# Shaping a minibinder against a Nocardioides hemerythrin-like protein

The surface covered by the binder was mostly helical: an arginine-rich stretch beside a hydrophobic patch that ran into a loop near the C terminus. It belonged to a hemerythrin-like domain-containing protein from Nocardioides. The 93-residue minibinder met it with its second and third helices and the loop before the second.

Target sequence: MERSTERDLLEELRRHRAELRESMGALEDALAAPAAADRSRWAQRVQAALSEVSGDFRAHIDITEGPRGLYGDVLRTSPRLSGAVDGLTREHALIGDQTDQLLTRLAAPDLNSDVDAVRREGTALLGRLVRHRQRGSDLVFEAYEFDIGGET

Starting binder: MSLEELIKEVIERLKELIEEFKELAGSSSDDEEDISINEFLFELMADDVLSNLRMFLRSLKKGDIEAAEEYAEDLEDAMDVFEEFLEKYKKRR

A model of the two together, with the target as the first chain:
């Protein structure tokens, strides 16, 4: 096992997770902001925040599903986790589709007036992201459980 | 138990877990060259707890009790996994 390559992957995962957490927080703030004074400006700010989430989530997909990514490393050492990896991979597609649908909705001018629907859909997306990230953490914990305590 | 008491209990339990991990990991700061799997897992577990707590509080402010209950369950699960990680870390180091 190449420990320096593993540490490089962990540092990249750490960085991408922090970036996604930050963009998720920005989306949450944008959704919660008052819309009554200027619905168009509110929608533009939500769209910008959601675009950042989309980009950060794409980076997350790359570092997990990519050729030297997390999921490949997990399956090489813990083939029994293939079901969990498959589930997380399917969630990547579903979350990506939901993000794209909401971005499309925000780009349509006649949908600006439906602030409550955008808030509900955005909040649902954030919830799916939080649950997805926790399931990803569970995968890492299960995959590397026997390495716990080795590098004090 | 009131909602405020539950929140305070979770925060205090999280603070205790953070302090326990830092004592067990030694005196070194997070500015070492590379992170270890132990440091990475610690960050994942803490992030999961904080994320669920944030979503729980937001759901309560919105009056969405069903969502709040789901986040509370996920918060408990995240705390349980965090405690399991720390027990394994302490036992094996």
């Amino acid at each position: 096992m190449e420990r320096s390559t593993e540490r490089d992957l962990l540092e990249e995962l750490r960085r991408h997770r922090a970036e996604l957490r930050e963009s998720m927080g920005a989306l949450e703030d944008a959704l919660a902001a008052p819309a009554a004074a200027d619905r168009s400006r509110w929608a533009q700010r939500v769209q910008a925040a959601l675009s950042e989430v989309s980009g950060d989530f794409r980076a997350h997909i790359d570092i997990t599903e990519g050729p030297r990514g997390l999921y490949g490393d997990v399956l090489r050492t813990s083939p029994r986790l293939s079901g969990a990896v498959d589930g997380l991979t399917r969630e990547h597609a579903l979350i990506g589709d939901q993000t794209d649908q909401l971005l499309t909705r925000l780009a349509a001018p006649d949908l600006n007036s439906d602030v409550d629907a955008v808030r509900r859909e955005g909040t649902a997306l954030l919830g799916r992201l939080v649950r997805h990230r926790q399931r990803g953490s569970d995968l890492v914990f299960e995959a590397y459980e026997f390495d716990i305590g080795g590098e004090t | 138990m009131s909602l405020e008491e539950l929140i305070k209990e979770v925060i205090e339990r999280l603070k205790e877990l953070i302090e326990e991990f830092k004592e067990l990991a030694g005196s070194s700061s997070d500015d070492e060259e590379d992170i270890s799997i132990n440091e990475f897992l610690f960050e994942l577990m803490a992030d999961d707890v904080l994320s669920n707590l944030r979503m729980f509080l937001r759901s309560l402010k919105k009056g969405d009790i069903e969502a709040a209950e789901e986040y509370a369950e996920d918060l408990e699960d995240a705390m349980d996994v965090f405690e399991e990680f720390l027990e394994k870390y302490k036992k094996r180091r």

All structures and binding effects here were predicted by a model, and experiments might show something different.

1. Swapping binder Asn38 to Asp and Met45 to Phe, both in the second helix, gave a design that scored below the start. Asp38 kept the hydrogen bond to the target's Gly149 backbone, and Phe45 still lay against target Phe141 while also reaching Ser137. Binder Arg92 lost its salt bridge to target Glu145, but the contacts at the swapped sites did not explain the decline.

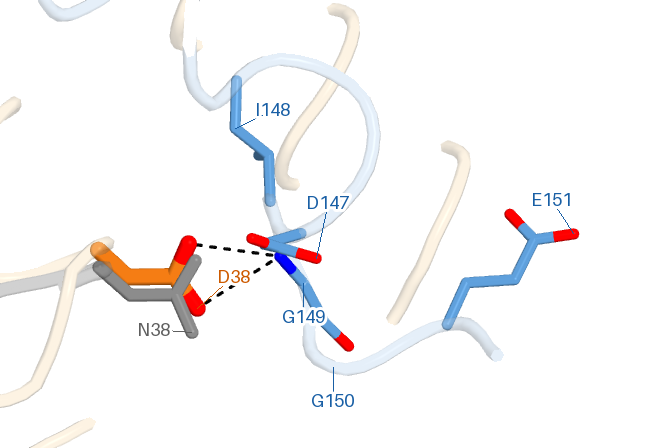
Asn38 to Asp near target Ile148 and Gly149, with the old side chain gray, the new one orange and target residues blue. In every panel, a dashed line is a polar contact in that particular model; some don't hold up in repeat predictions, and the text doesn't count them.

2. Phe40 to His and Glu43 to Ser in the second helix, with Arg92 to Met in the third, were predicted to be strongly deleterious. Phe40 had nestled among target Leu10, Leu13, Arg14 and Val140, and the more polar histidine lost Leu13 and Val140. The other swaps removed salt bridges to target Arg14 and Glu145, so lost packing and lost charge pairing may both have mattered.

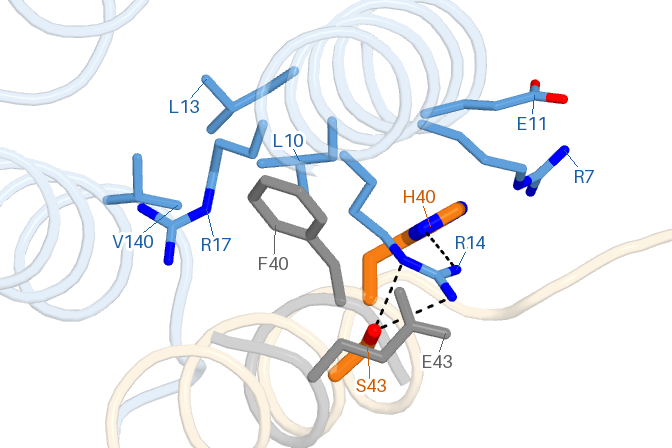
Phe40 to His and Glu43 to Ser, with target Leu10, Leu13, Arg14 and Val140.

3. With Asp34 to Ile in the loop and Asp74 to Tyr in the third helix, the design scored far below the running best. Position 34 moved from target Arg7 to Arg3, and neighboring binder Ile35 lost its packing against target Glu11 and Arg14. Tyr74 rested on target Arg131, giving up the salt bridge there and a backbone hydrogen bond to target Gln134.

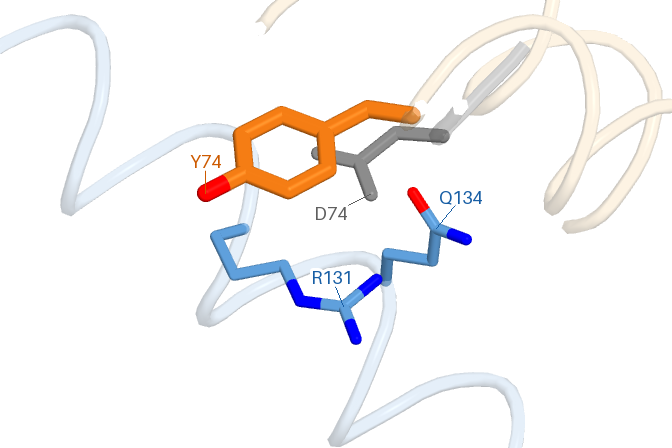
Asp74 to Tyr beside target Arg131 and Gln134.

4. Leu44 to Gln and Ser51 to Gly, both in the second helix, were together predicted to be neutral. Leucine had touched target Arg17, Ser137 and Val140, whereas glutamine kept only Arg17 and hydrogen-bonded to it. Gly51 hardly reached target Val130, where serine had packed. The new bond may have offset the lost contacts, and the start remained the running best.

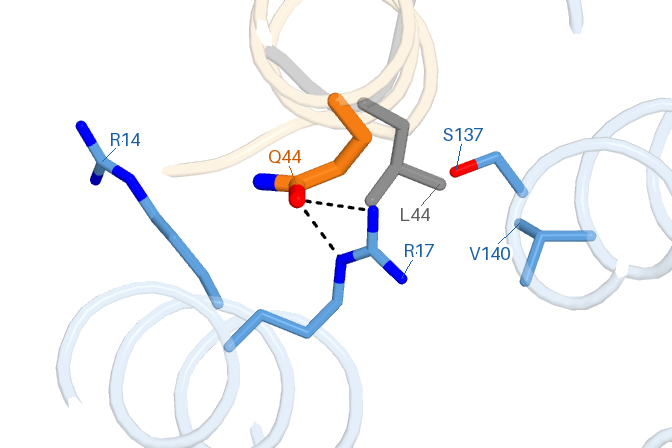
Leu44 to Gln among target Arg17, Ser137 and Val140.

5. The design carrying Leu41 to Tyr and Asp74 to Glu was far inferior by the score. It could not be placed reliably on the target, so its contacts were unknown. Leu41, in the second helix, had fitted against target Val140, Phe141 and Ile148. A larger, hydroxyl-bearing ring may have suited that hydrophobic patch poorly, though lengthening the acid opposite target Arg131 could also have contributed.

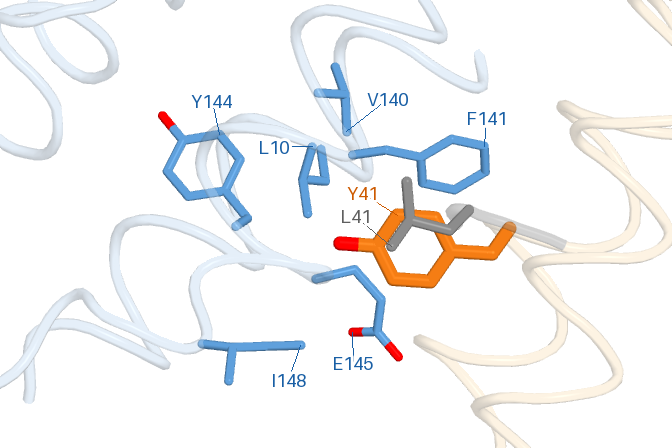
Leu41 to Tyr, with target Val140, Phe141 and Ile148.

6. Asp74 to Tyr, now paired with Lys88 to Asn, scored far below the running best. From the third helix, Lys88 had laid its long chain against target Phe141 and Ile148 and paired its charge with Glu145. The shorter, neutral asparagine offered only a hydrogen bond to that glutamate. Tyr74 again traded a salt bridge for packing, and binder Asn38 lost its hold on the target's terminal loop.

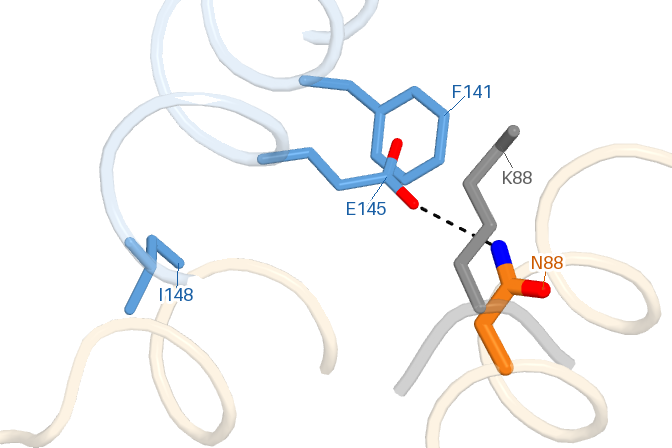
Lys88 to Asn near target Phe141, Glu145 and Ile148.

7. For Arg58 to Glu in the second helix and Tyr89 to Asn in the third, the prediction was strongly deleterious. Arg58 had formed a salt bridge with target Glu28 and a hydrogen bond with Thr123; glutamate instead brought two negative charges together. Asn89 gave up the ring's contacts with target Ile148 and Gly149, and the binder shifted.

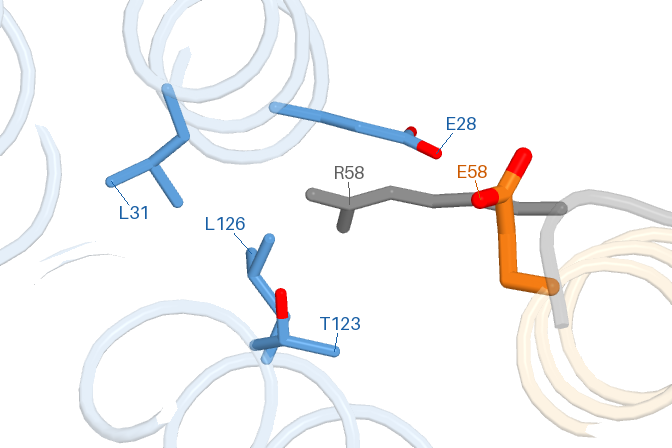
Arg58 to Glu beside target Glu28 and Thr123.

8. Swapping Asp47 to Thr and Arg58 to Ile left the design far inferior by the score. No dependable binding arrangement emerged. Asp47, in the second helix, had paired with target Arg17, Arg21 and Arg133, whose charge a neutral threonine could not balance. That was a plausible cause, although the step also removed the charge facing target Glu28.

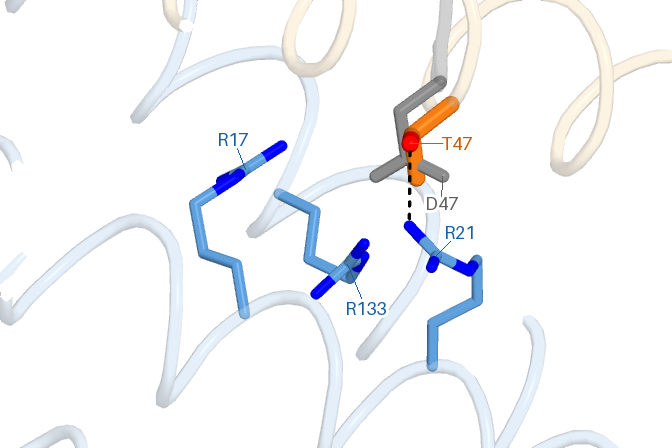
Asp47 to Thr among target Arg17, Arg21 and Arg133.

9. Glu33 to Arg in the loop, together with Asn38 to His, scored far below the running best. Glu33 had only grazed target Glu11, whereas Arg33 sat near the similarly charged target Arg3. His38 still touched target Ile148 but lacked the hydrogen bond to Gly149. Repulsion, the missing bond or both could have been responsible.

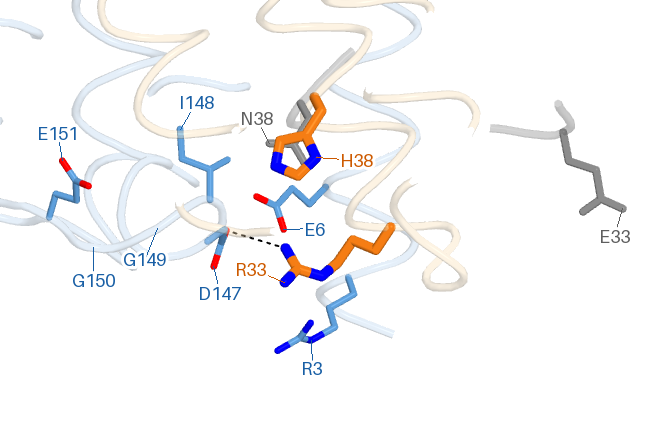
Asn38 to His and Glu33 to Arg, with target Arg3, Ile148 and Gly149.

10. Ser36 to Tyr, Glu43 to Trp and Arg58 to Asn were predicted to be highly deleterious. In the loop, Tyr36 reached target Arg7 and Glu11, where serine had made little contact of any kind. Trp43 lay against target Arg14 and Arg17, and Asn58 hydrogen-bonded to target Glu28. However, the salt bridges at positions 43 and 58 vanished, the binder shifted, and its Ile35 and Ile37 lost some packing, apparently outweighing the gains.

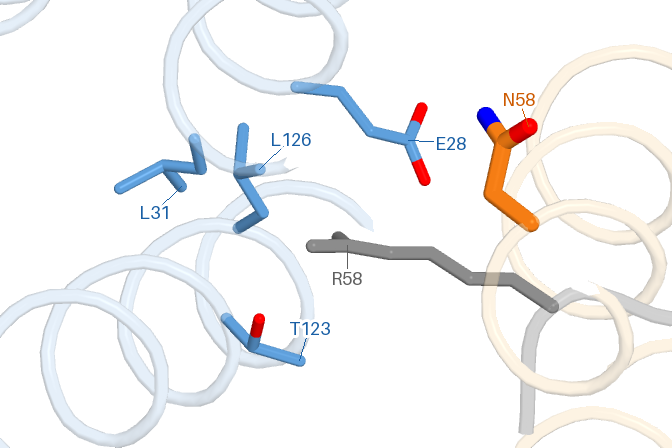
Arg58 to Asn near target Glu28 and Thr123.

11. Arg58 to Ile combined with Asp74 to Tyr scored above the start and became the running best. Ile58 packed against target Glu28 and Tyr74 against target Arg131, each without the former salt bridge. Binder Met55 added contacts with target Gly127 and Val130, suggesting that a closer fit compensated. Both swaps had appeared in poorer designs, which cast suspicion on their partners in steps 3, 6 and 8, though the two may have helped only in combination.

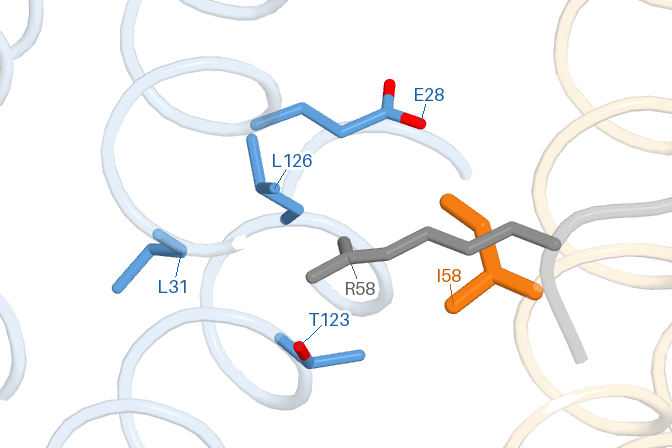
Arg58 to Ile, with target Glu28, Leu31, Thr123 and Leu126.

12. Adding Asn38 to Asp, Arg54 to Tyr and Met79 to Arg made the design far inferior to the new running best by the score. Its placement on the target was uncertain. Asn38 had bonded to the target's Gly149 backbone and Arg54, in the second helix, had paired with target Glu28. Met79 in the third helix had no stable target contact, so any harm there may have come through the binder's own fold.

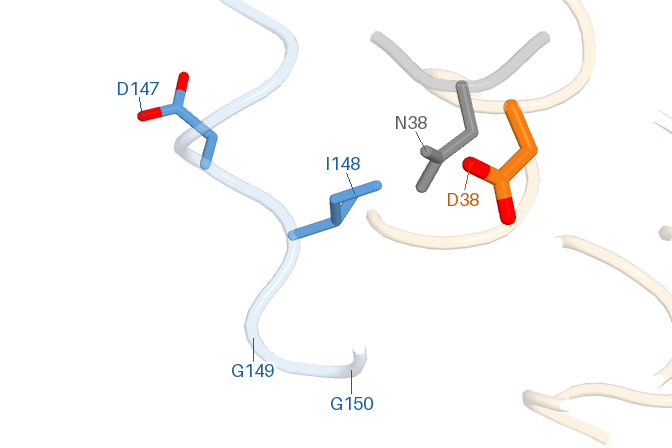
Asn38 to Asp beside target Asp147, Ile148, Gly149 and Gly150.

13. The step with Ser36 to Ala and Asn38 to Asp scored far below the running best. Neither new residue held a lasting target contact, so the bond to target Gly149 was gone, and binder Ile35 came away from target Leu10 and Glu11. An added negative charge may have been unwelcome near the target's acidic terminal loop, although Asp38 had kept that bond in step 1.

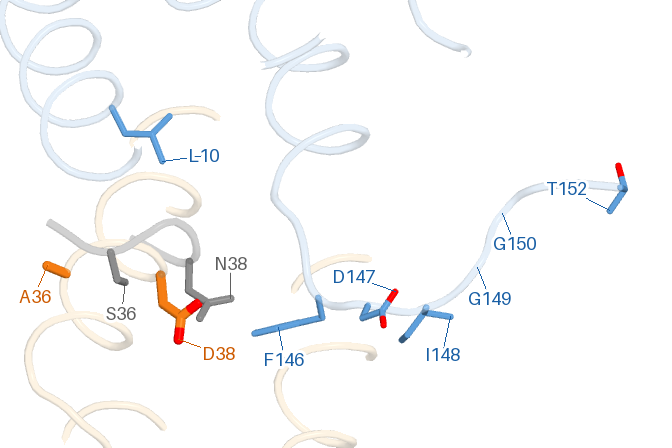
Asn38 to Asp and Ser36 to Ala, with target Leu10, Asp147 and Gly149.

14. Phe21 to Tyr, Glu33 to Ser and Leu44 to Gln were predicted to be beneficial, and all were carried forward. Position 21, in the first helix, stayed out of the interface, while Ser33 newly brushed target Arg7 and Glu11. Gln44 again exchanged some packing for a hydrogen bond to target Arg17. Binder Arg92 moved its hydrogen bonding from the backbone of target Glu145 to that of Phe146 and Ile148. No single swap could be credited, especially since Gln44 had been part of a neutral step.

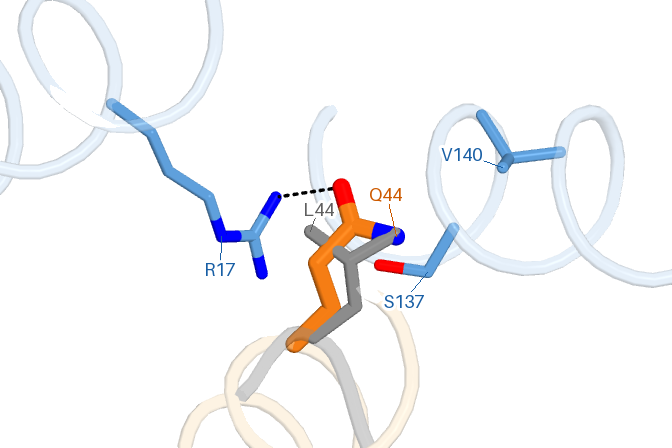
Leu44 to Gln near target Arg17, Ser137 and Val140.

15. With Asp34 to Met, Arg54 to Gln and Arg92 to Leu, the design was inferior to the running best by the score. Met34 made fuller contact with target Arg7, but Gln54 lost the salt bridge to target Glu28. Leu92 touched target Ile148 but could not reproduce arginine's hydrogen bonds to the target backbone. The lost polar contacts probably counted for more than the added packing.

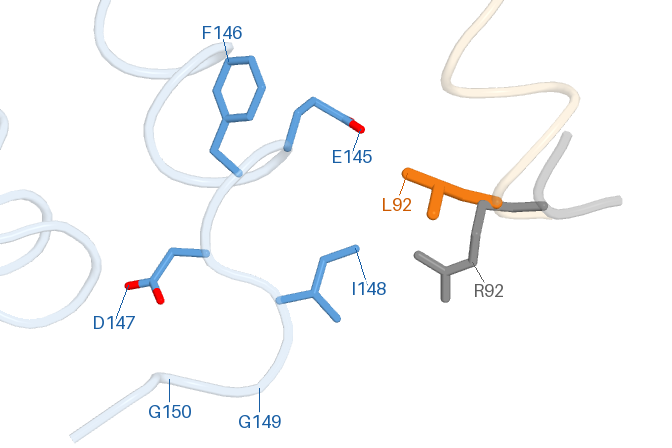
Arg92 to Leu beside target Phe146, Ile148 and Gly149.

The best design overall came from step 14 and scored above the start, with a confidently predicted interface. It carried Phe21 to Tyr, Glu33 to Ser, Leu44 to Gln, Arg58 to Ile and Asp74 to Tyr.

Final binder: MSLEELIKEVIERLKELIEEYKELAGSSSDDESDISINEFLFEQMADDVLSNLRMFLISLKKGDIEAAEEYAEYLEDAMDVFEEFLEKYKKRR

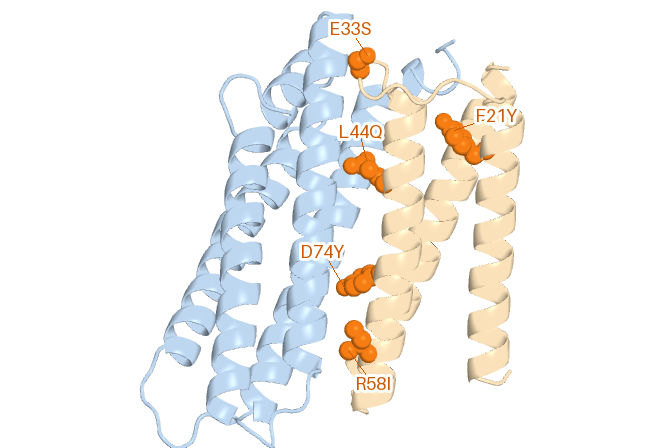
The whole final complex, with the target pale blue, the binder pale orange and side chains that differ from the start as orange spheres.

The predictions favored a binder that kept hydrophobic Ile35, Ile37, Phe40 and Leu41 against the patch around target Leu10, Val140, Phe141 and Ile148, supported by its aromatic Phe85 and Tyr89. Around that patch, they favored complementary charges: acids at binder positions 43 and 47 facing the target's arginines, Arg54 facing target Glu28, and Lys88 facing target Glu145. Binder Asn38 and Arg92 supplied hydrogen bonds to the backbone of the target's terminal loop.

Not every salt bridge was needed, since the predictions preferred binder Ile58 and Tyr74 as a pair, and they also accommodated a polar Gln44 beside target Arg17. They disfavored designs that replaced Asn38, brought like charges together, put histidine at 40 or tyrosine at 41, or loosened Ile35 from the target. Because every step combined swaps, these preferences for individual positions remained inferences.